# Fitting a helical minibinder to a DUF985 protein

A binder at this site must cover proline and aromatic rings while accommodating the polar backbone and acidic side chains beside them. The target is a DUF985 domain-containing protein from Actinomycetota, and the design is a 71-residue minibinder. All structures and binding effects here are computed, not measured.

Target sequence: MYQFNADDLTDPAALGMQPHPEGGWYVEHYRNPQDVATPNGPRGLATAISFLLQPGQESAWHRVRSDELWFWQGGGPLELDLGGDGARPGDATTYTLGLGGQLLVPANVWQAARPAGDETVIVGCVVTPGFDFADFELA

Starting binder: SNMTRKELIKALFVLIEEAHRGADEPGSESSRRRTAKMREVVEKLEARGGAKMKKRLANVRAFLRDLEAAQ

Initially, binder helix 1 reaches from target L138 and F133 past P21 to Q18, while helix 3 lies against target P19, E22, W25 and A60. Each round mutates the template, meaning the best design so far. Residues belong to the binder unless marked as the target's.

## Round 1: F13L+V60I

The F13L+V60I form is predicted to grip the target far less tightly. L13 keeps target P21 and F133 but trades target F131 for H20 and F136, while I60 extends from target P19 to P21. Either mutation could be responsible, and neither is kept.

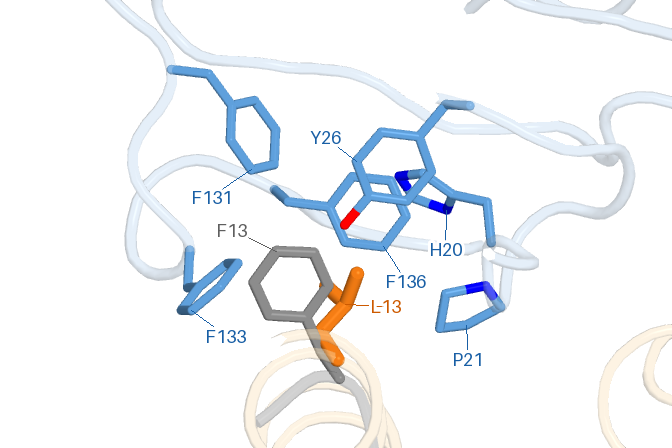
F13L beside target P21, F131 and F133, with the old side chain gray, the new one orange and target residues blue. In every panel, a dashed line is a polar contact in that particular model; the text goes by what most predictions agree on, which may be fewer bonds.

## Round 2: I9G+H20R

Once I9G+H20R is introduced, the modelled interaction weakens sharply. No reliable pose emerges. Glycine removes the side chain covering target P21, F133 and L138, and arginine replaces a histidine hydrogen-bonded to target G16 and Q18, so both may contribute.

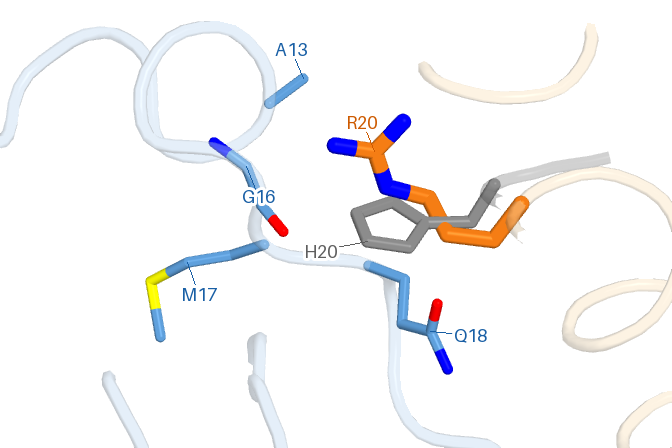
H20R near target G16, M17 and Q18.

## Round 3: F13L

The predicted effect of F13L alone is negative. Leucine again exchanges target F131 for F136, and I9 loses target F133. L12, V14 and L57 pick up contacts, but these apparently do not make up for the ring. The starting design remains the template.

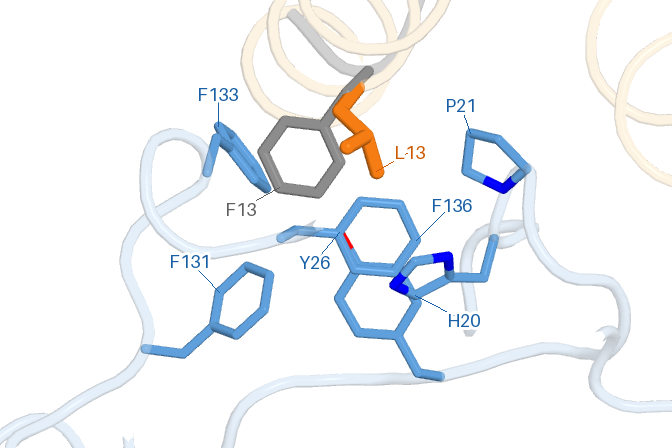
F13L among target P21, F131, F133 and F136.

## Round 4: R5F+K10A

For R5F+K10A, computed affinity stays about level. F5 rests on target L138, giving up arginine's hydrogen bonds to the backbone of target L138 and A139. A10 still touches target F133, suggesting that lysine's length is dispensable. The pair is not adopted.

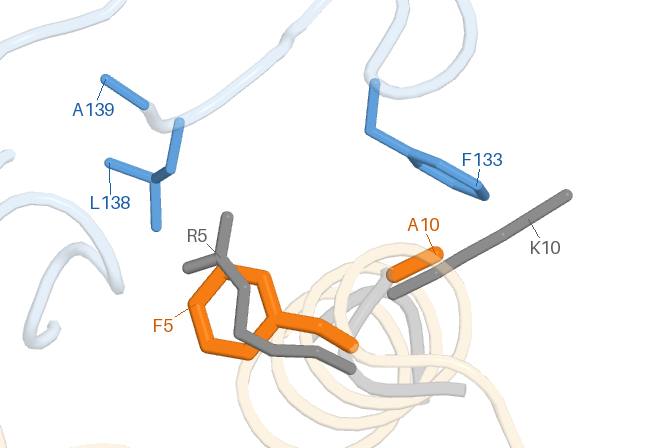
R5F+K10A with target F133, L138 and A139.

## Round 5: N59Y

Variant N59Y has greatly decreased predicted affinity. Asparagine touches target W25 and hydrogen-bonds to target Q57. Tyrosine spreads over target P19 and G23 through W25, bonding to the backbone of target H20 and G23. However, R5, I9 and F13 each lose a contact, so the ring may displace helix 1.

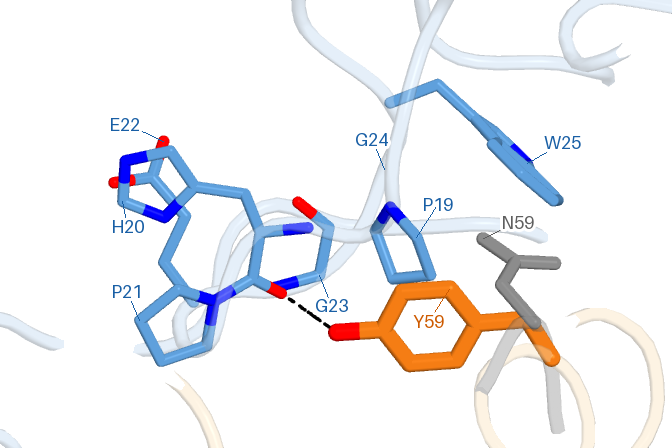
N59Y beside the target stretch from P19 to W25.

## Round 6: K10N+R56K

The K10N+R56K form is expected to hold the target much less tightly. N10 still meets target F133, while K56 keeps target A60 but leaves target E22 despite retaining its positive charge. I9 and F13 also lose aromatic partners, which may account for some of the cost.

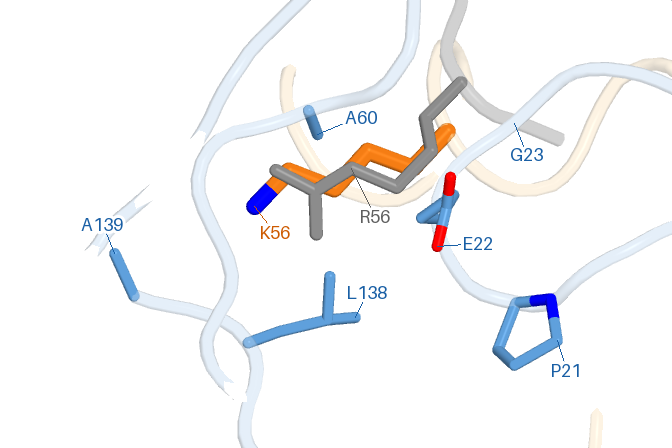
R56K near target E22 and A60.

## Round 7: K10Y+H20T

With K10Y+H20T, the predicted interaction weakens. Y10 stays on target F133. T20 preserves the hydrogen bond to target Q18 but loses the one to the target G16 backbone, plausibly because threonine is shorter. The template is unchanged.

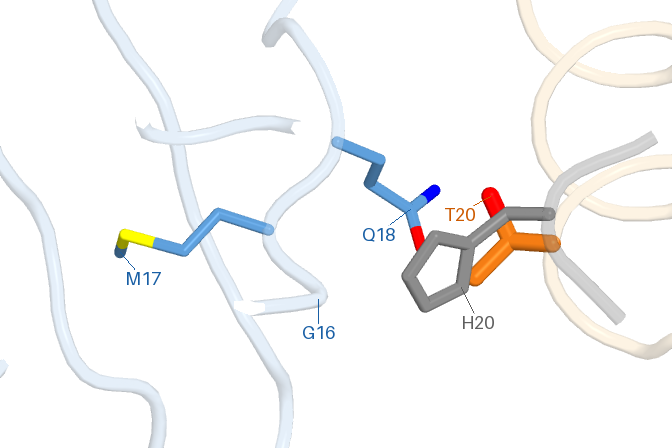
H20T beside target G16, M17 and Q18.

## Round 8: F13V

The computed effect of F13V on binding is positive, and this variant becomes the template. Valine keeps target P21 and F133 while releasing target F131. I9 and K10 leave target F133, but N59 gains target G23 and a hydrogen bond to the target H20 backbone. Because leucine fares worse than phenylalanine, smaller size alone is no explanation. Valine's compact, beta-branched shape may let both helices settle more favorably.

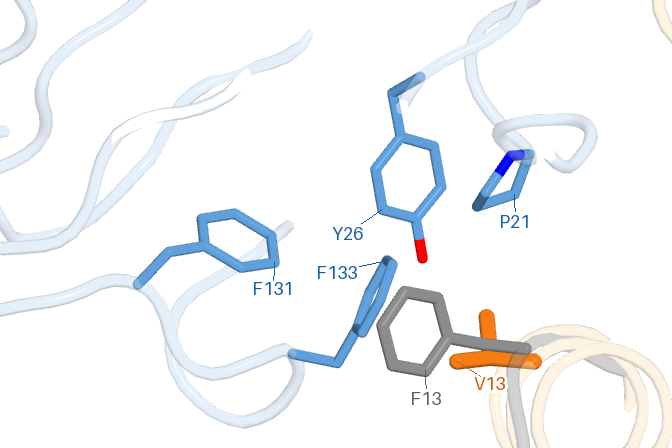
F13V with target P21, F131 and F133.

## Round 9: R5Q+V60W

For R5Q+V60W, predicted affinity falls steeply. Q5 loses arginine's backbone hydrogen bonds and finds no lasting partner. W60 reaches beyond target P19 to H20 and P21, but I16 and N59 both lose target P19, as though the indole crowds them away.

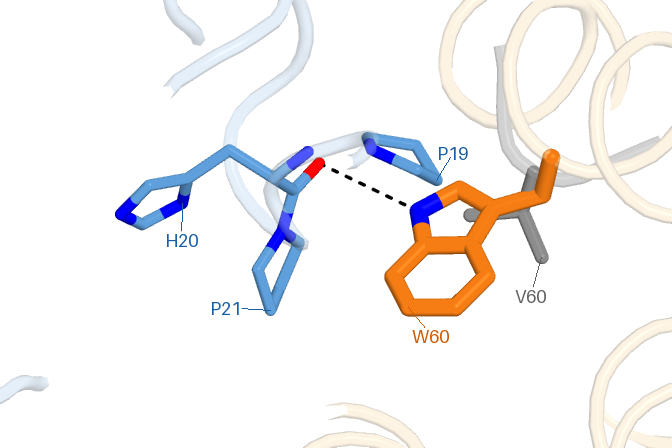
V60W against target P19, H20 and P21.

## Round 10: V60R

Variant V60R shows much lower computed affinity than the template. Its placement is too uncertain to read contacts from. Valine sits on target P19, and a long, charged side chain is probably a poor partner for that nonpolar ring.

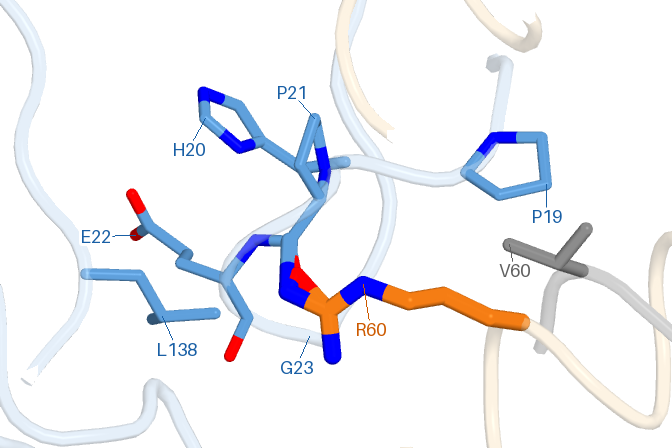
V60R near target P19, P21 and E22.

## Round 11: I9F

The I9F form is predicted to grip far less tightly. Phenylalanine touches target P21 and L138 just as isoleucine does, so the contacts do not explain the loss. A rigid ring may fit this space poorly.

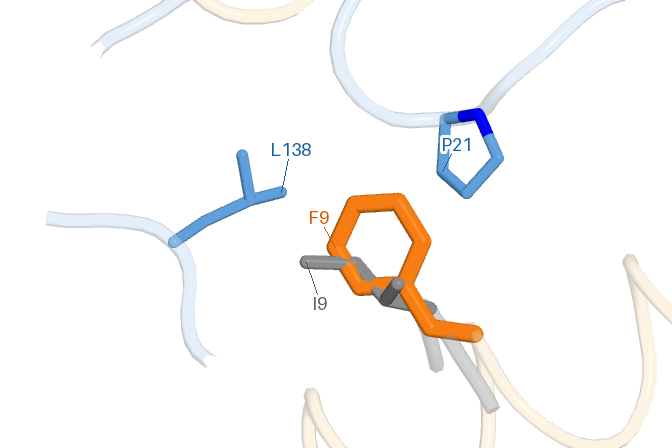
I9F with target P21 and L138.

## Round 12: I16L+V60M

Once I16L+V60M is introduced, the modelled interaction weakens greatly. Both positions retain target P19, and L16 adds target Q18. N59, however, leaves target P19, H20 and G23 and bonds to target Q57. Even hydrophobic replacements thus seem able to unseat a polar neighbor.

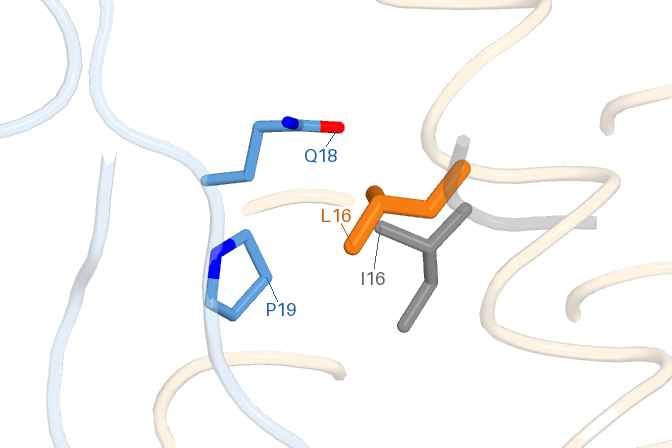
I16L beside target Q18 and P19.

## Round 13: K6Y+F63L

The predicted effect of K6Y+F63L is strongly negative. K6 only grazes target E137, whereas Y6 hydrogen-bonds to the target L138 backbone. L63 keeps target P19 but loses target W25, and N59 shifts as in round 12. These losses may outweigh the new bond.

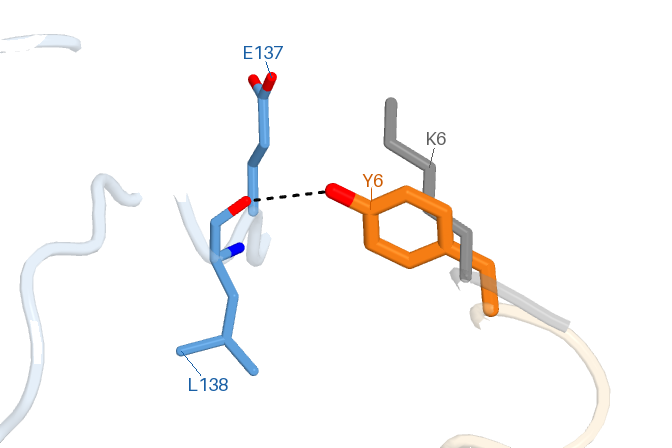
K6Y near target E137 and L138.

## Round 14: I16T+V60G

For I16T+V60G, expected affinity falls sharply. T16 still meets target P19, but G60 hardly reaches it, and N59 loses both that proline and its bond to target H20. Reduced nonpolar cover is a likely cause, and glycine may also loosen helix 3.

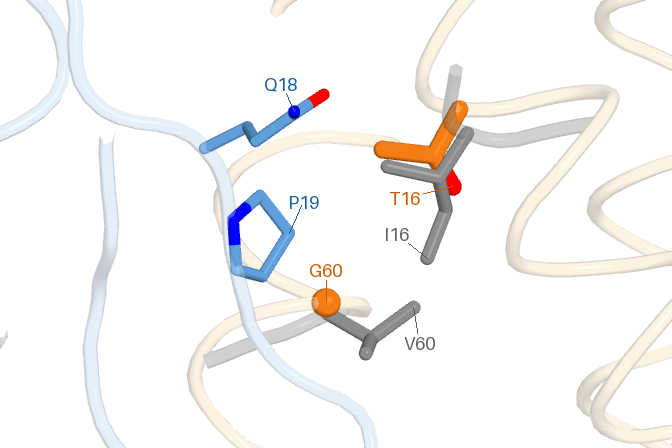
I16T+V60G beside target Q18 and P19.

## Round 15: I16W+K55N

Variant I16W+K55N has greatly decreased predicted affinity, leaving the F13V design as the template. There is no dependable pose to interpret. I16 lies on target P19 while K55 merely brushes target G56, making tryptophan's bulk a plausible but unproven cause.

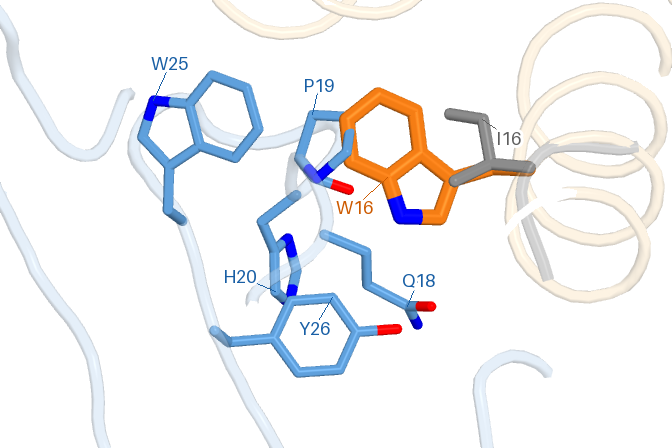
I16W laid onto the template's pose, near target Q18, P19 and W25.

## Round 16: K6N+R56V

The K6N+R56V form is predicted to grip more tightly, and both mutations join the template. N6 has no persistent target partner. V56 contacts target E22 as well as A60, where the template's arginine touches only the latter, and K55 gains target E58. A short nonpolar side chain may seat helix 3 better, although neither mutation is tested alone.

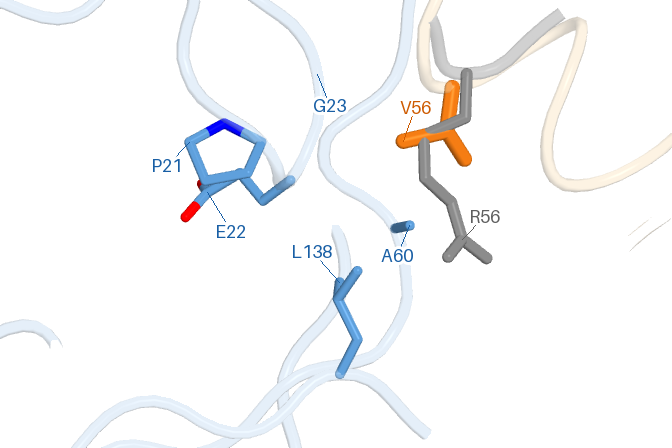
R56V among target P21, E22 and A60.

## Round 17: V13Y+V56I

With V13Y+V56I, the computed interaction weakens greatly. I56 keeps valine's partners, and Y13 adds a hydrogen bond to target Y26. Yet R5, K55 and N59 lose their packing against target L138, E58 and P19, respectively, suggesting that the added bulk shifts the binder.

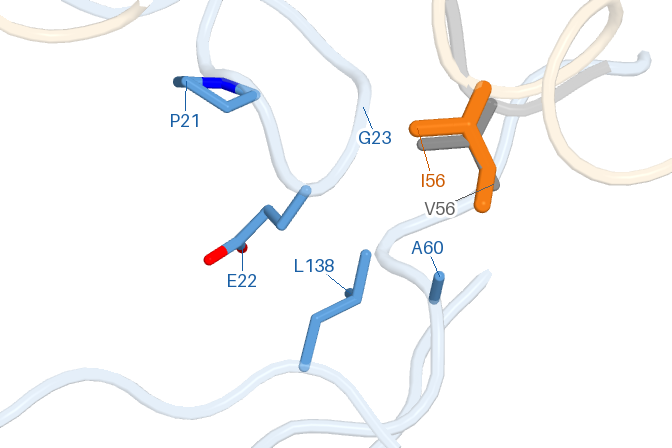
V56I beside target E22 and A60.

## Round 18: I9V

The predicted effect of I9V is roughly neutral, and the template keeps isoleucine. Valine holds target P21 and swaps target L138 for F136. This position appears to tolerate modest trimming better than an aromatic ring.

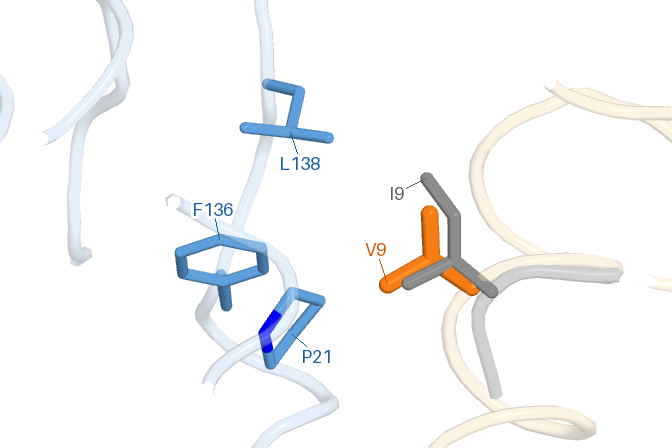
I9V with target P21, F136 and L138.

## Round 19: H20R+F63M

For H20R+F63M, modelled affinity falls far below the template's. R20 still touches target Q18 but loses the hydrogen bond to the target G16 backbone. M63 retains target P19 without target W25. Flexible chains apparently substitute poorly for one or both rings.

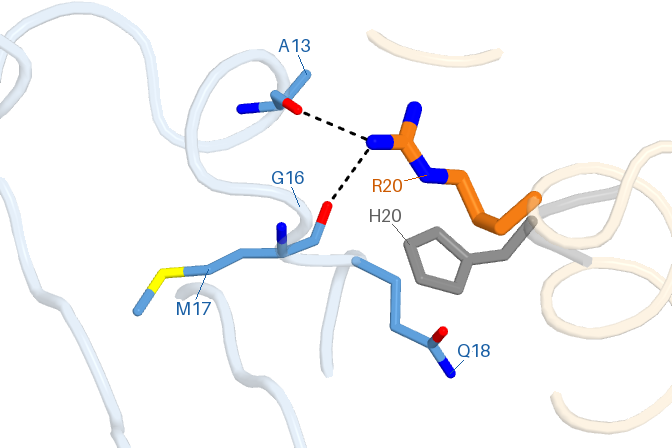
H20R alongside target G16 and Q18.

## The resulting design

The best design is the round 16 template, carrying K6N+F13V+R56V. It is predicted to bind far better than the start, and its interface is modelled with confidence.

Final binder: SNMTRNELIKALVVLIEEAHRGADEPGSESSRRRTAKMREVVEKLEARGGAKMKKVLANVRAFLRDLEAAQ

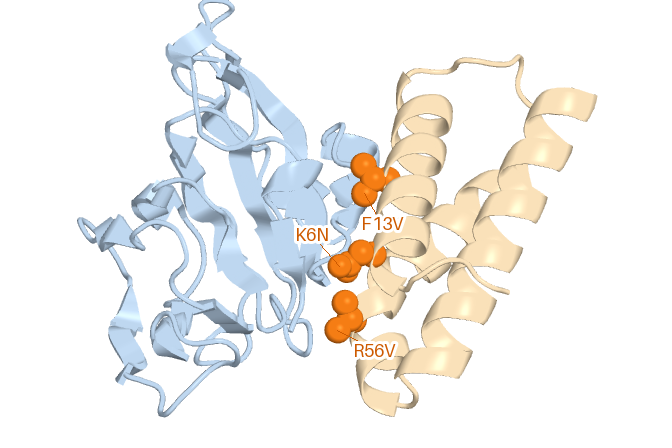
The final complex, with the target pale blue, the binder pale orange and side chains that differ from the start as orange spheres.

## What this target wants

The predictions favor compact, branched nonpolar side chains around target P19 and P21: isoleucine or valine at binder position 9, valine at 13 and 60, and isoleucine at 16. V56, introduced together with N6, is favored against target E22 and A60.

Around this core, the preferred design uses N59 to hydrogen-bond to the backbone of target H20 and G24, binder H20 to reach the target G16 backbone, and F63 to span target P19 and W25. R5 bonds to the target's C-terminal backbone, though R5F+K10A is tolerated. The evidence for positions 16, 20 and 63 comes only from paired mutations.

The predictions disfavor phenylalanine at 9, leucine at 13, tyrosine at 59 and arginine at 60. Extra contacts from a larger side chain are a poor guide here, because they often come with lost contacts elsewhere along the helices.